Designing a minibinder against Priestia 6-phosphofructokinase

The target is 6-phosphofructokinase from Priestia, possibly a single domain of the enzyme.

Target sequence: MMKLGVLTSGGDAPGMNAAIRAVVKTAVYHNMEVMGIEGGYQGLIEGKLYRLTSTDVDYIADKGGTFLKTSRCPEFMKESGRIKALSILKDYGINHLGVIGGEGSCKGTQNLHQLGVIVIGIP

Starting binder sequence: DLEELEELVDELAKLAKKGKYNSDAVVSLARRLREIAKEFEDGDEKKAAIAIKIDVLIDKYENR

Computed backbone of the complex, before any changes:
């Protein structure tokens, strides 16, 4: 069974909650379990993951900010931080990572992809 | 192969964000890419990731 982690990264942007909803609904449609990651990459490194269901995201699209929250994570810019993130993803059995954010946030995920995590960048 | 298909999906998303295509064209092209993705038999994890990208792109532009 495939598991997808989803996080928002970068500054708050309009439409992030709609993107979260789309990712969760689509992943569930494809029979994936979804883990929400609270606080972006910092939350991932800290292990702040929780299960999201399709109904958990039914009414978030019109709300401001990000349902998952975001935080700056200078540690993720270091190889050691990316290794910690990978370890957490492997511990949860997460093989897909949905990253919602601007172009800079999507570019920062190439390293995880090279280490065997399937990264789904959603600008 | 699936890597080339993913590159096409990413390029479509970039062009759509730049306004190179109207919303109907983006959805039509994305649906065509989704049908092509169905023809791949192996790489279930990668196929699922590409399908998610495509479906999110369709959802983003279909309501415009």

All structures and binding effects described here are inferred by computation, not observed in experiments.

Round 1. The first mutation changes binder lysine 53, in the third helix, to glutamate. The starting design has no reliable placement on the target, so Lys53 has no contacts to assign. The mutant is a poorer predicted binder, and the starting design is kept. The mutant also lacks a reliable placement, leaving no contacts to explain the cost of reversing this charge.

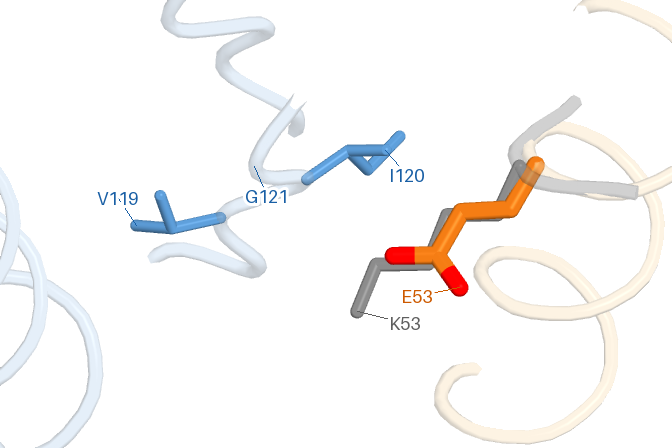
Lysine 53 to glutamate near target Val119, Ile120 and Gly121, with the old side chain gray, the new one orange and target residues blue. In every panel, a dashed line is a polar contact in that particular model; only those that persist from model to model count as bonds in the text.

Round 2. Further along the same helix, the mutation is aspartate 55 to asparagine, again at a position with no defined contacts. Computed binding goes up, and this becomes the best design so far. The binder now settles into a definite position, with Asn55 resting against target Thr26 and hydrogen bonding to it. The amide is about the size of the carboxylate it replaces, but it is neutral and can donate as well as accept hydrogen bonds. It is probably easier to bury against the target's helix.

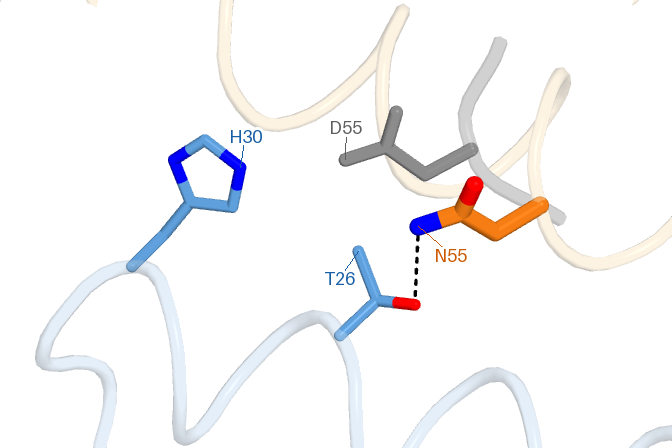
Aspartate 55 to asparagine, beside target Thr26 and His30.

Round 3. Binder Val56 lies against target Ala22 and Ile122, and the mutation is valine 56 to alanine. By the model, the mutant is far less likely to bind, so valine stays. No convincing complex is found. Alanine has two fewer methyl groups, and this version of the binder may depend on their nonpolar contact to hold its place.

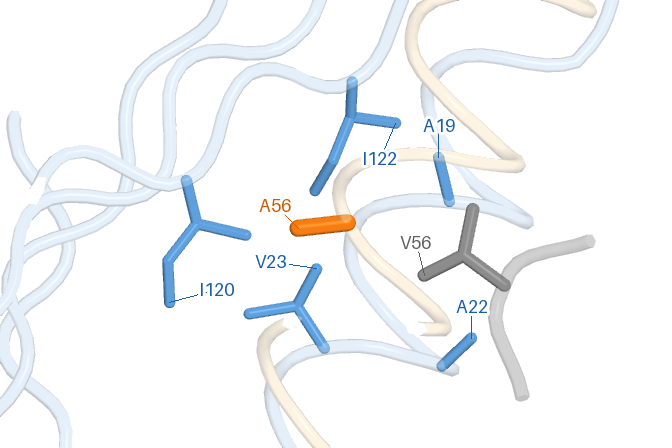
Valine 56 to alanine, laid onto the earlier design's pose, with target Ala19, Ala22, Val23, Ile120 and Ile122.

Round 4. Next comes asparagine 55 to tyrosine, replacing the binder's hydrogen-bonding partner for target Thr26. The mutation is predicted to be deleterious and is dropped. The binder's position becomes uncertain. Tyrosine can form hydrogen bonds, but its hydroxyl sits at the far end of a large ring, probably too far out to do the work of the short amide.

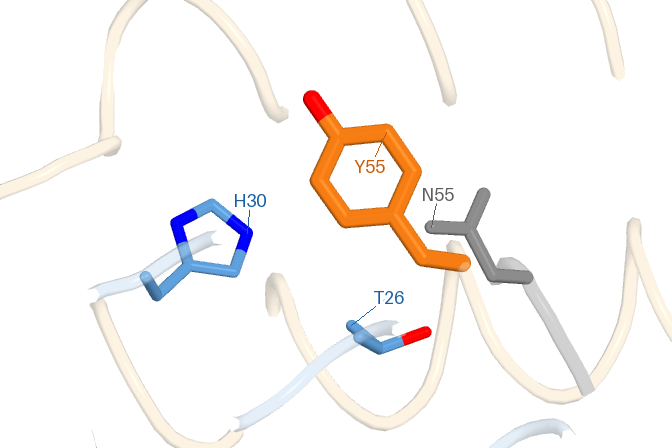
Asparagine 55 to tyrosine, near target Thr26 and His30.

Round 5. Binder Ile52 touches Val23, Thr26 and Ala27 on a target helix, along with Ile120 on a target strand. Changing isoleucine 52 to valine makes computed binding go down, and isoleucine is retained. The mutant has no dependable docking position. Valine keeps the branched shape but is one carbon shorter, which may leave the space between helix and strand underfilled.

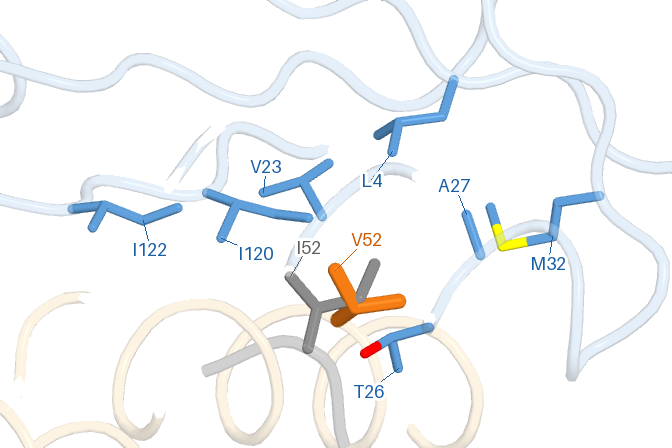
Isoleucine 52 to valine, among target residues including Val23, Thr26, Ala27 and Ile120.

Round 6. The mutation alanine 49 to proline alters a binder residue that leans on target Ile120. The result is a poorer predicted binder, and it is set aside. The model cannot place it with confidence. Proline lacks a backbone amide hydrogen and tends to distort helices, so it may disturb the third helix where it meets the target.

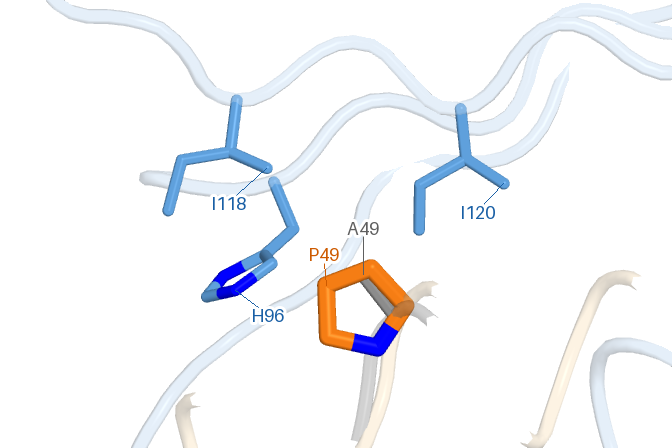
Alanine 49 to proline, near target His96, Ile118 and Ile120.

Round 7. This round changes isoleucine 52 to aspartate, at the binder position contacting target Val23, Thr26, Ala27 and Ile120. Computed binding goes down sharply, and the best design so far stands. No credible bound arrangement remains. The likely reason is that a carboxylate would have to shed water to enter a mostly nonpolar site, while filling it less well than isoleucine.

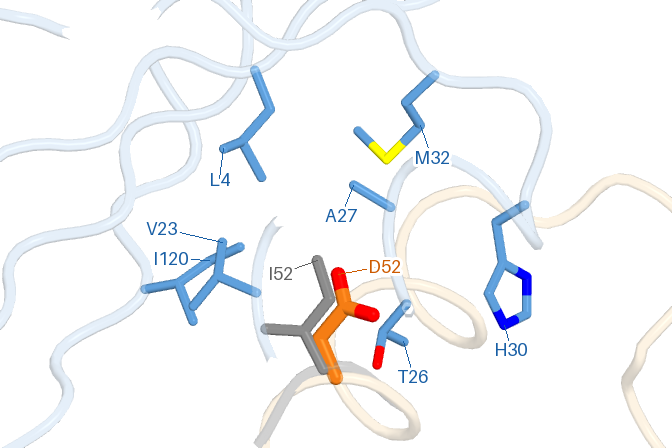
Isoleucine 52 to aspartate, laid onto the earlier design's pose, with target residues including Val23, Thr26, Ala27 and Ile120.

Round 8. Binder Ala51 touches target His30, and the mutation is alanine 51 to glycine. The model rates this variant less likely to bind, so alanine remains. Its placement on the target is unresolved. Glycine removes the contacting methyl group and also makes a helix more flexible, and either effect could be responsible.

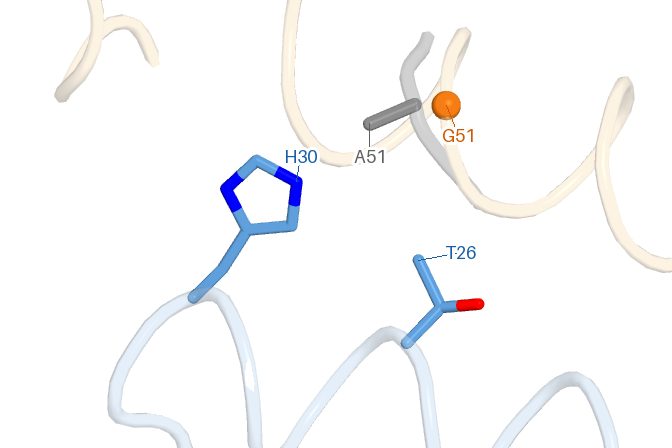
Alanine 51 to glycine, near target Thr26 and His30.

Round 9. The mutation asparagine 55 to isoleucine puts a hydrocarbon side chain where the binder's amide touches and hydrogen bonds to target Thr26. It is predicted to be strongly deleterious and is not kept. The binder loses its defined position. Isoleucine cannot make the side-chain hydrogen bond, and together with aspartate and tyrosine it suggests that this site prefers something compact, polar and uncharged.

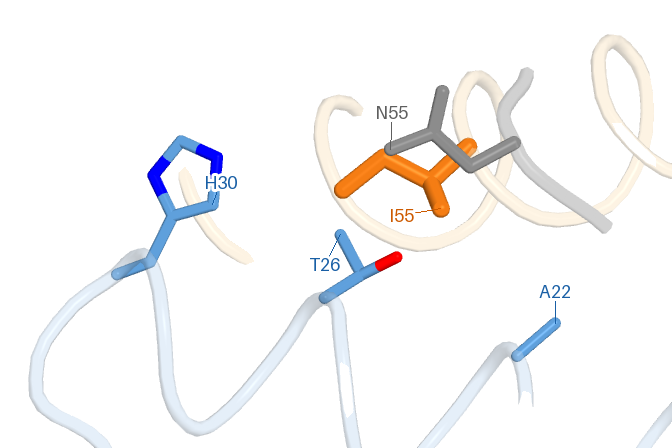
Asparagine 55 to isoleucine, laid onto the earlier design's pose, with target Ala22, Thr26 and His30.

Round 10. Binder Ala49, whose only contact is target Ile120, is changed in the mutation alanine 49 to isoleucine. The mutant is a better predicted binder and becomes the best design so far, carrying Asn55 with it. Ile49 reaches target His96 as well as Ile120, so it probably covers surface that alanine leaves open. The rest of the interface adjusts too. Binder Glu45 gains a hydrogen bond to target His96 and binder Asp59 meets target Ala22, while binder Ile52 loses touch with target Ile120.

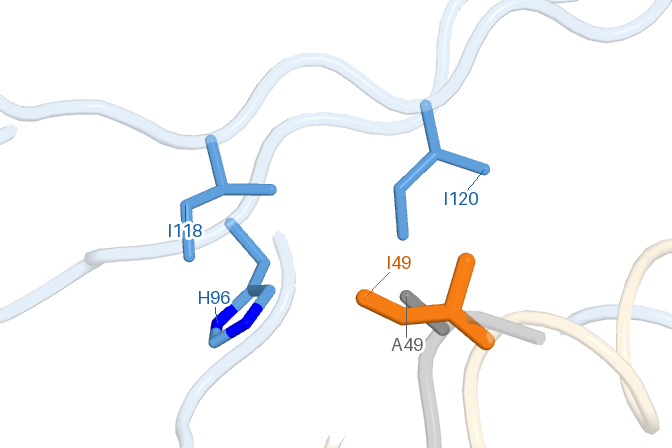
Alanine 49 to isoleucine, with target His96, Ile118 and Ile120.

Round 11. Binder Ile52 now rests on target Val23, Thr26 and Ala27. With the mutation isoleucine 52 to phenylalanine, the design is much less likely to bind, by the model, and the change is discarded. No well-defined complex emerges. Phenylalanine is hydrophobic, but its rigid ring may be too bulky for the site.

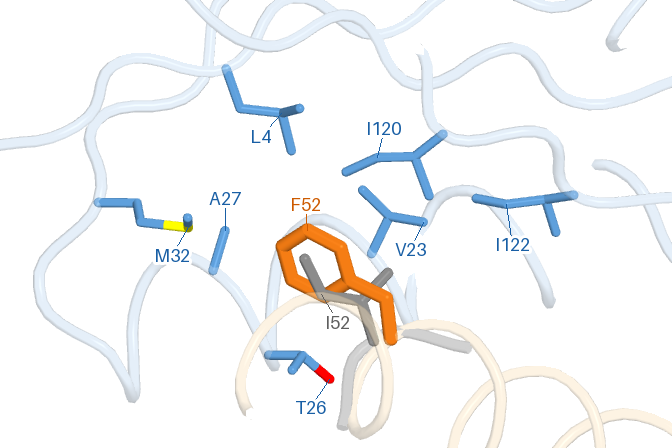
Isoleucine 52 to phenylalanine, with target residues including Leu4, Val23, Thr26, Ala27 and Met32.

Round 12. The mutation isoleucine 52 to leucine rearranges the same atoms in the binder side chain facing target Val23, Thr26 and Ala27. Computed binding goes down steeply, so Ile52 stays. This mutant cannot be docked reliably either. Leucine matches isoleucine in size and nonpolar character but branches one carbon further from the backbone. Taken together, the substitutions here suggest that the site selects for shape as well as volume.

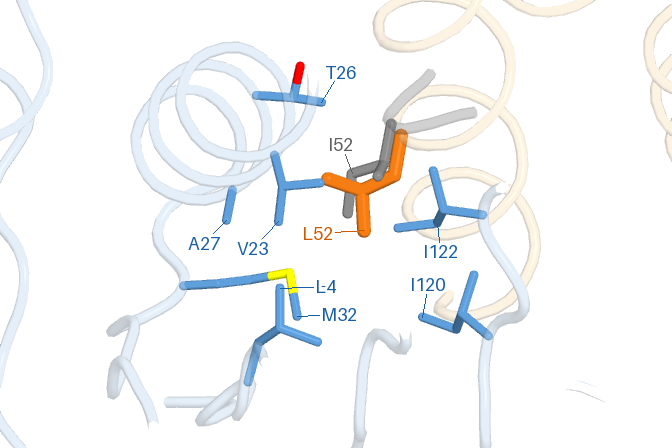
Isoleucine 52 to leucine, with target residues including Val23, Thr26, Ala27 and Ile120.

Round 13. Binder Lys53 lies against target Ile120, and the mutation is lysine 53 to isoleucine. This gives a much poorer predicted binder, and lysine is kept. The model finds no settled position for the mutant. Lysine may suit the spot because its flexible carbon chain can cover target Ile120 while its charged tip stays in water. Neither branched isoleucine nor the shorter, acidic glutamate would do this in the same way.

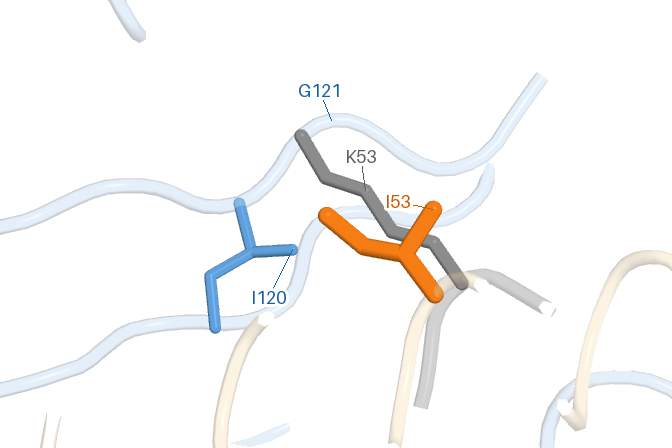
Lysine 53 to isoleucine, near target Ile120 and Gly121.

Round 14. Binder Lys60 touches target Gly15 and Ala19 and hydrogen bonds to the backbone of target Pro123. The mutation lysine 60 to glycine is predicted to be deleterious and is not carried forward. Gly60 makes no persistent contact with the target. Losing both the packing and the hydrogen bond is the likely cause, and a less stable helix may contribute.

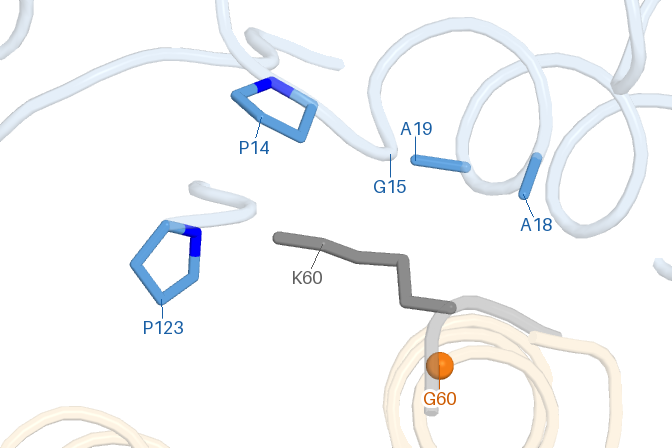
Lysine 60 to glycine, with target Pro14, Gly15, Ala18, Ala19 and Pro123.

Round 15. The mutation valine 56 to alanine is tried again, now in the binder containing Ile49, where Val56 touches target Ala19, Ala22 and Ile122. Computed binding goes up markedly, making this the best design so far. Ala56 keeps the contacts with target Ala19 and Ile122 but gives up Ala22, and binder Arg64 gains a contact with target Pro14.

The binder differs from the one in round 3 only at position 49, so that residue reverses the predicted effect of the same mutation. One interpretation is that Ile49 secures one end of the helix, making valine's extra grip unnecessary, while the smaller alanine lets the other end settle closer to the target.

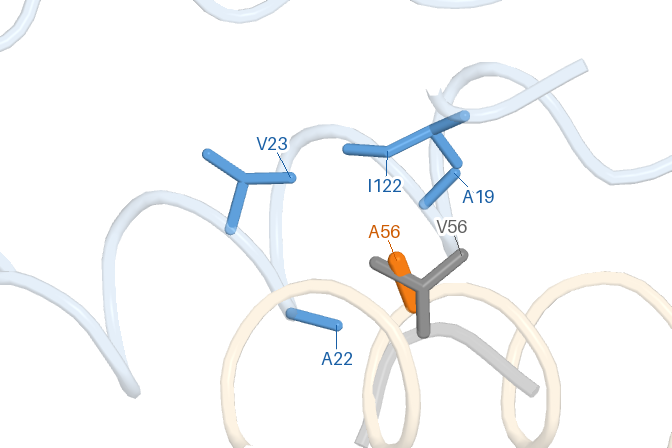
Valine 56 to alanine, with target Ala19, Ala22, Val23 and Ile122.

Round 16. In the binder's second helix, Ser23 has no lasting contact with the target. The mutation serine 23 to proline is predicted to be essentially neutral, and serine is kept. Pro23 makes no stable target contact either. The position lies away from the interface, which probably explains why proline is tolerated here.

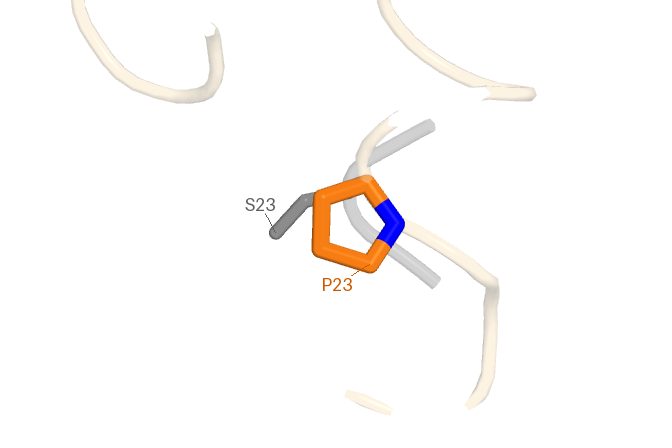
Serine 23 to proline, with no target residue close enough to be drawn.

The best design overall comes from round 15 and combines aspartate 55 to asparagine, alanine 49 to isoleucine and valine 56 to alanine. It is a far better predicted binder than the starting design, and its interface is modelled with confidence.

Final binder sequence: DLEELEELVDELAKLAKKGKYNSDAVVSLARRLREIAKEFEDGDEKKAIIAIKINALIDKYENR

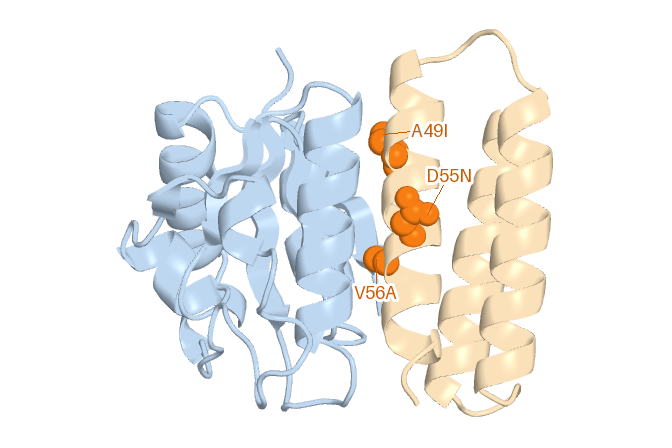
The final complex, with the target pale blue, the binder pale orange and the side chains that differ from the start as orange spheres.

The predictions favor a binder that lays its third helix across a largely nonpolar target surface formed by a helix and neighboring strands. At the center, binder position 52 calls for isoleucine, which in the final design touches target Val23, Thr26, Ala27 and Ile120. Position 49 benefits from isoleucine against target His96 and Ile120, and position 55 from a compact, neutral amide that hydrogen bonds to target Thr26. Position 56 favors alanine against target Ala19 and Ile122, but only with Ile49 in place.

Lysine is preferred at binder position 53, over target Ile120, and at position 60, where it reaches the backbone of target Pro123. Around the edges, binder Glu45 hydrogen bonds to target His96 and binder Lys17 to the backbone of target Gly102. Binder Ala13, Ala48, Asp59 and Arg64 add packing. These edge residues are not mutated here, so their individual importance is unknown.

The predictions disfavor shortening, enlarging, reshaping or charging binder Ile52. They also argue against aspartate, tyrosine or isoleucine at 55, glutamate or isoleucine at 53, proline at 49, and glycine at 51 or 60. By the model, this target rewards close fit more than added hydrophobic bulk, and the preferred size at one position can depend on another.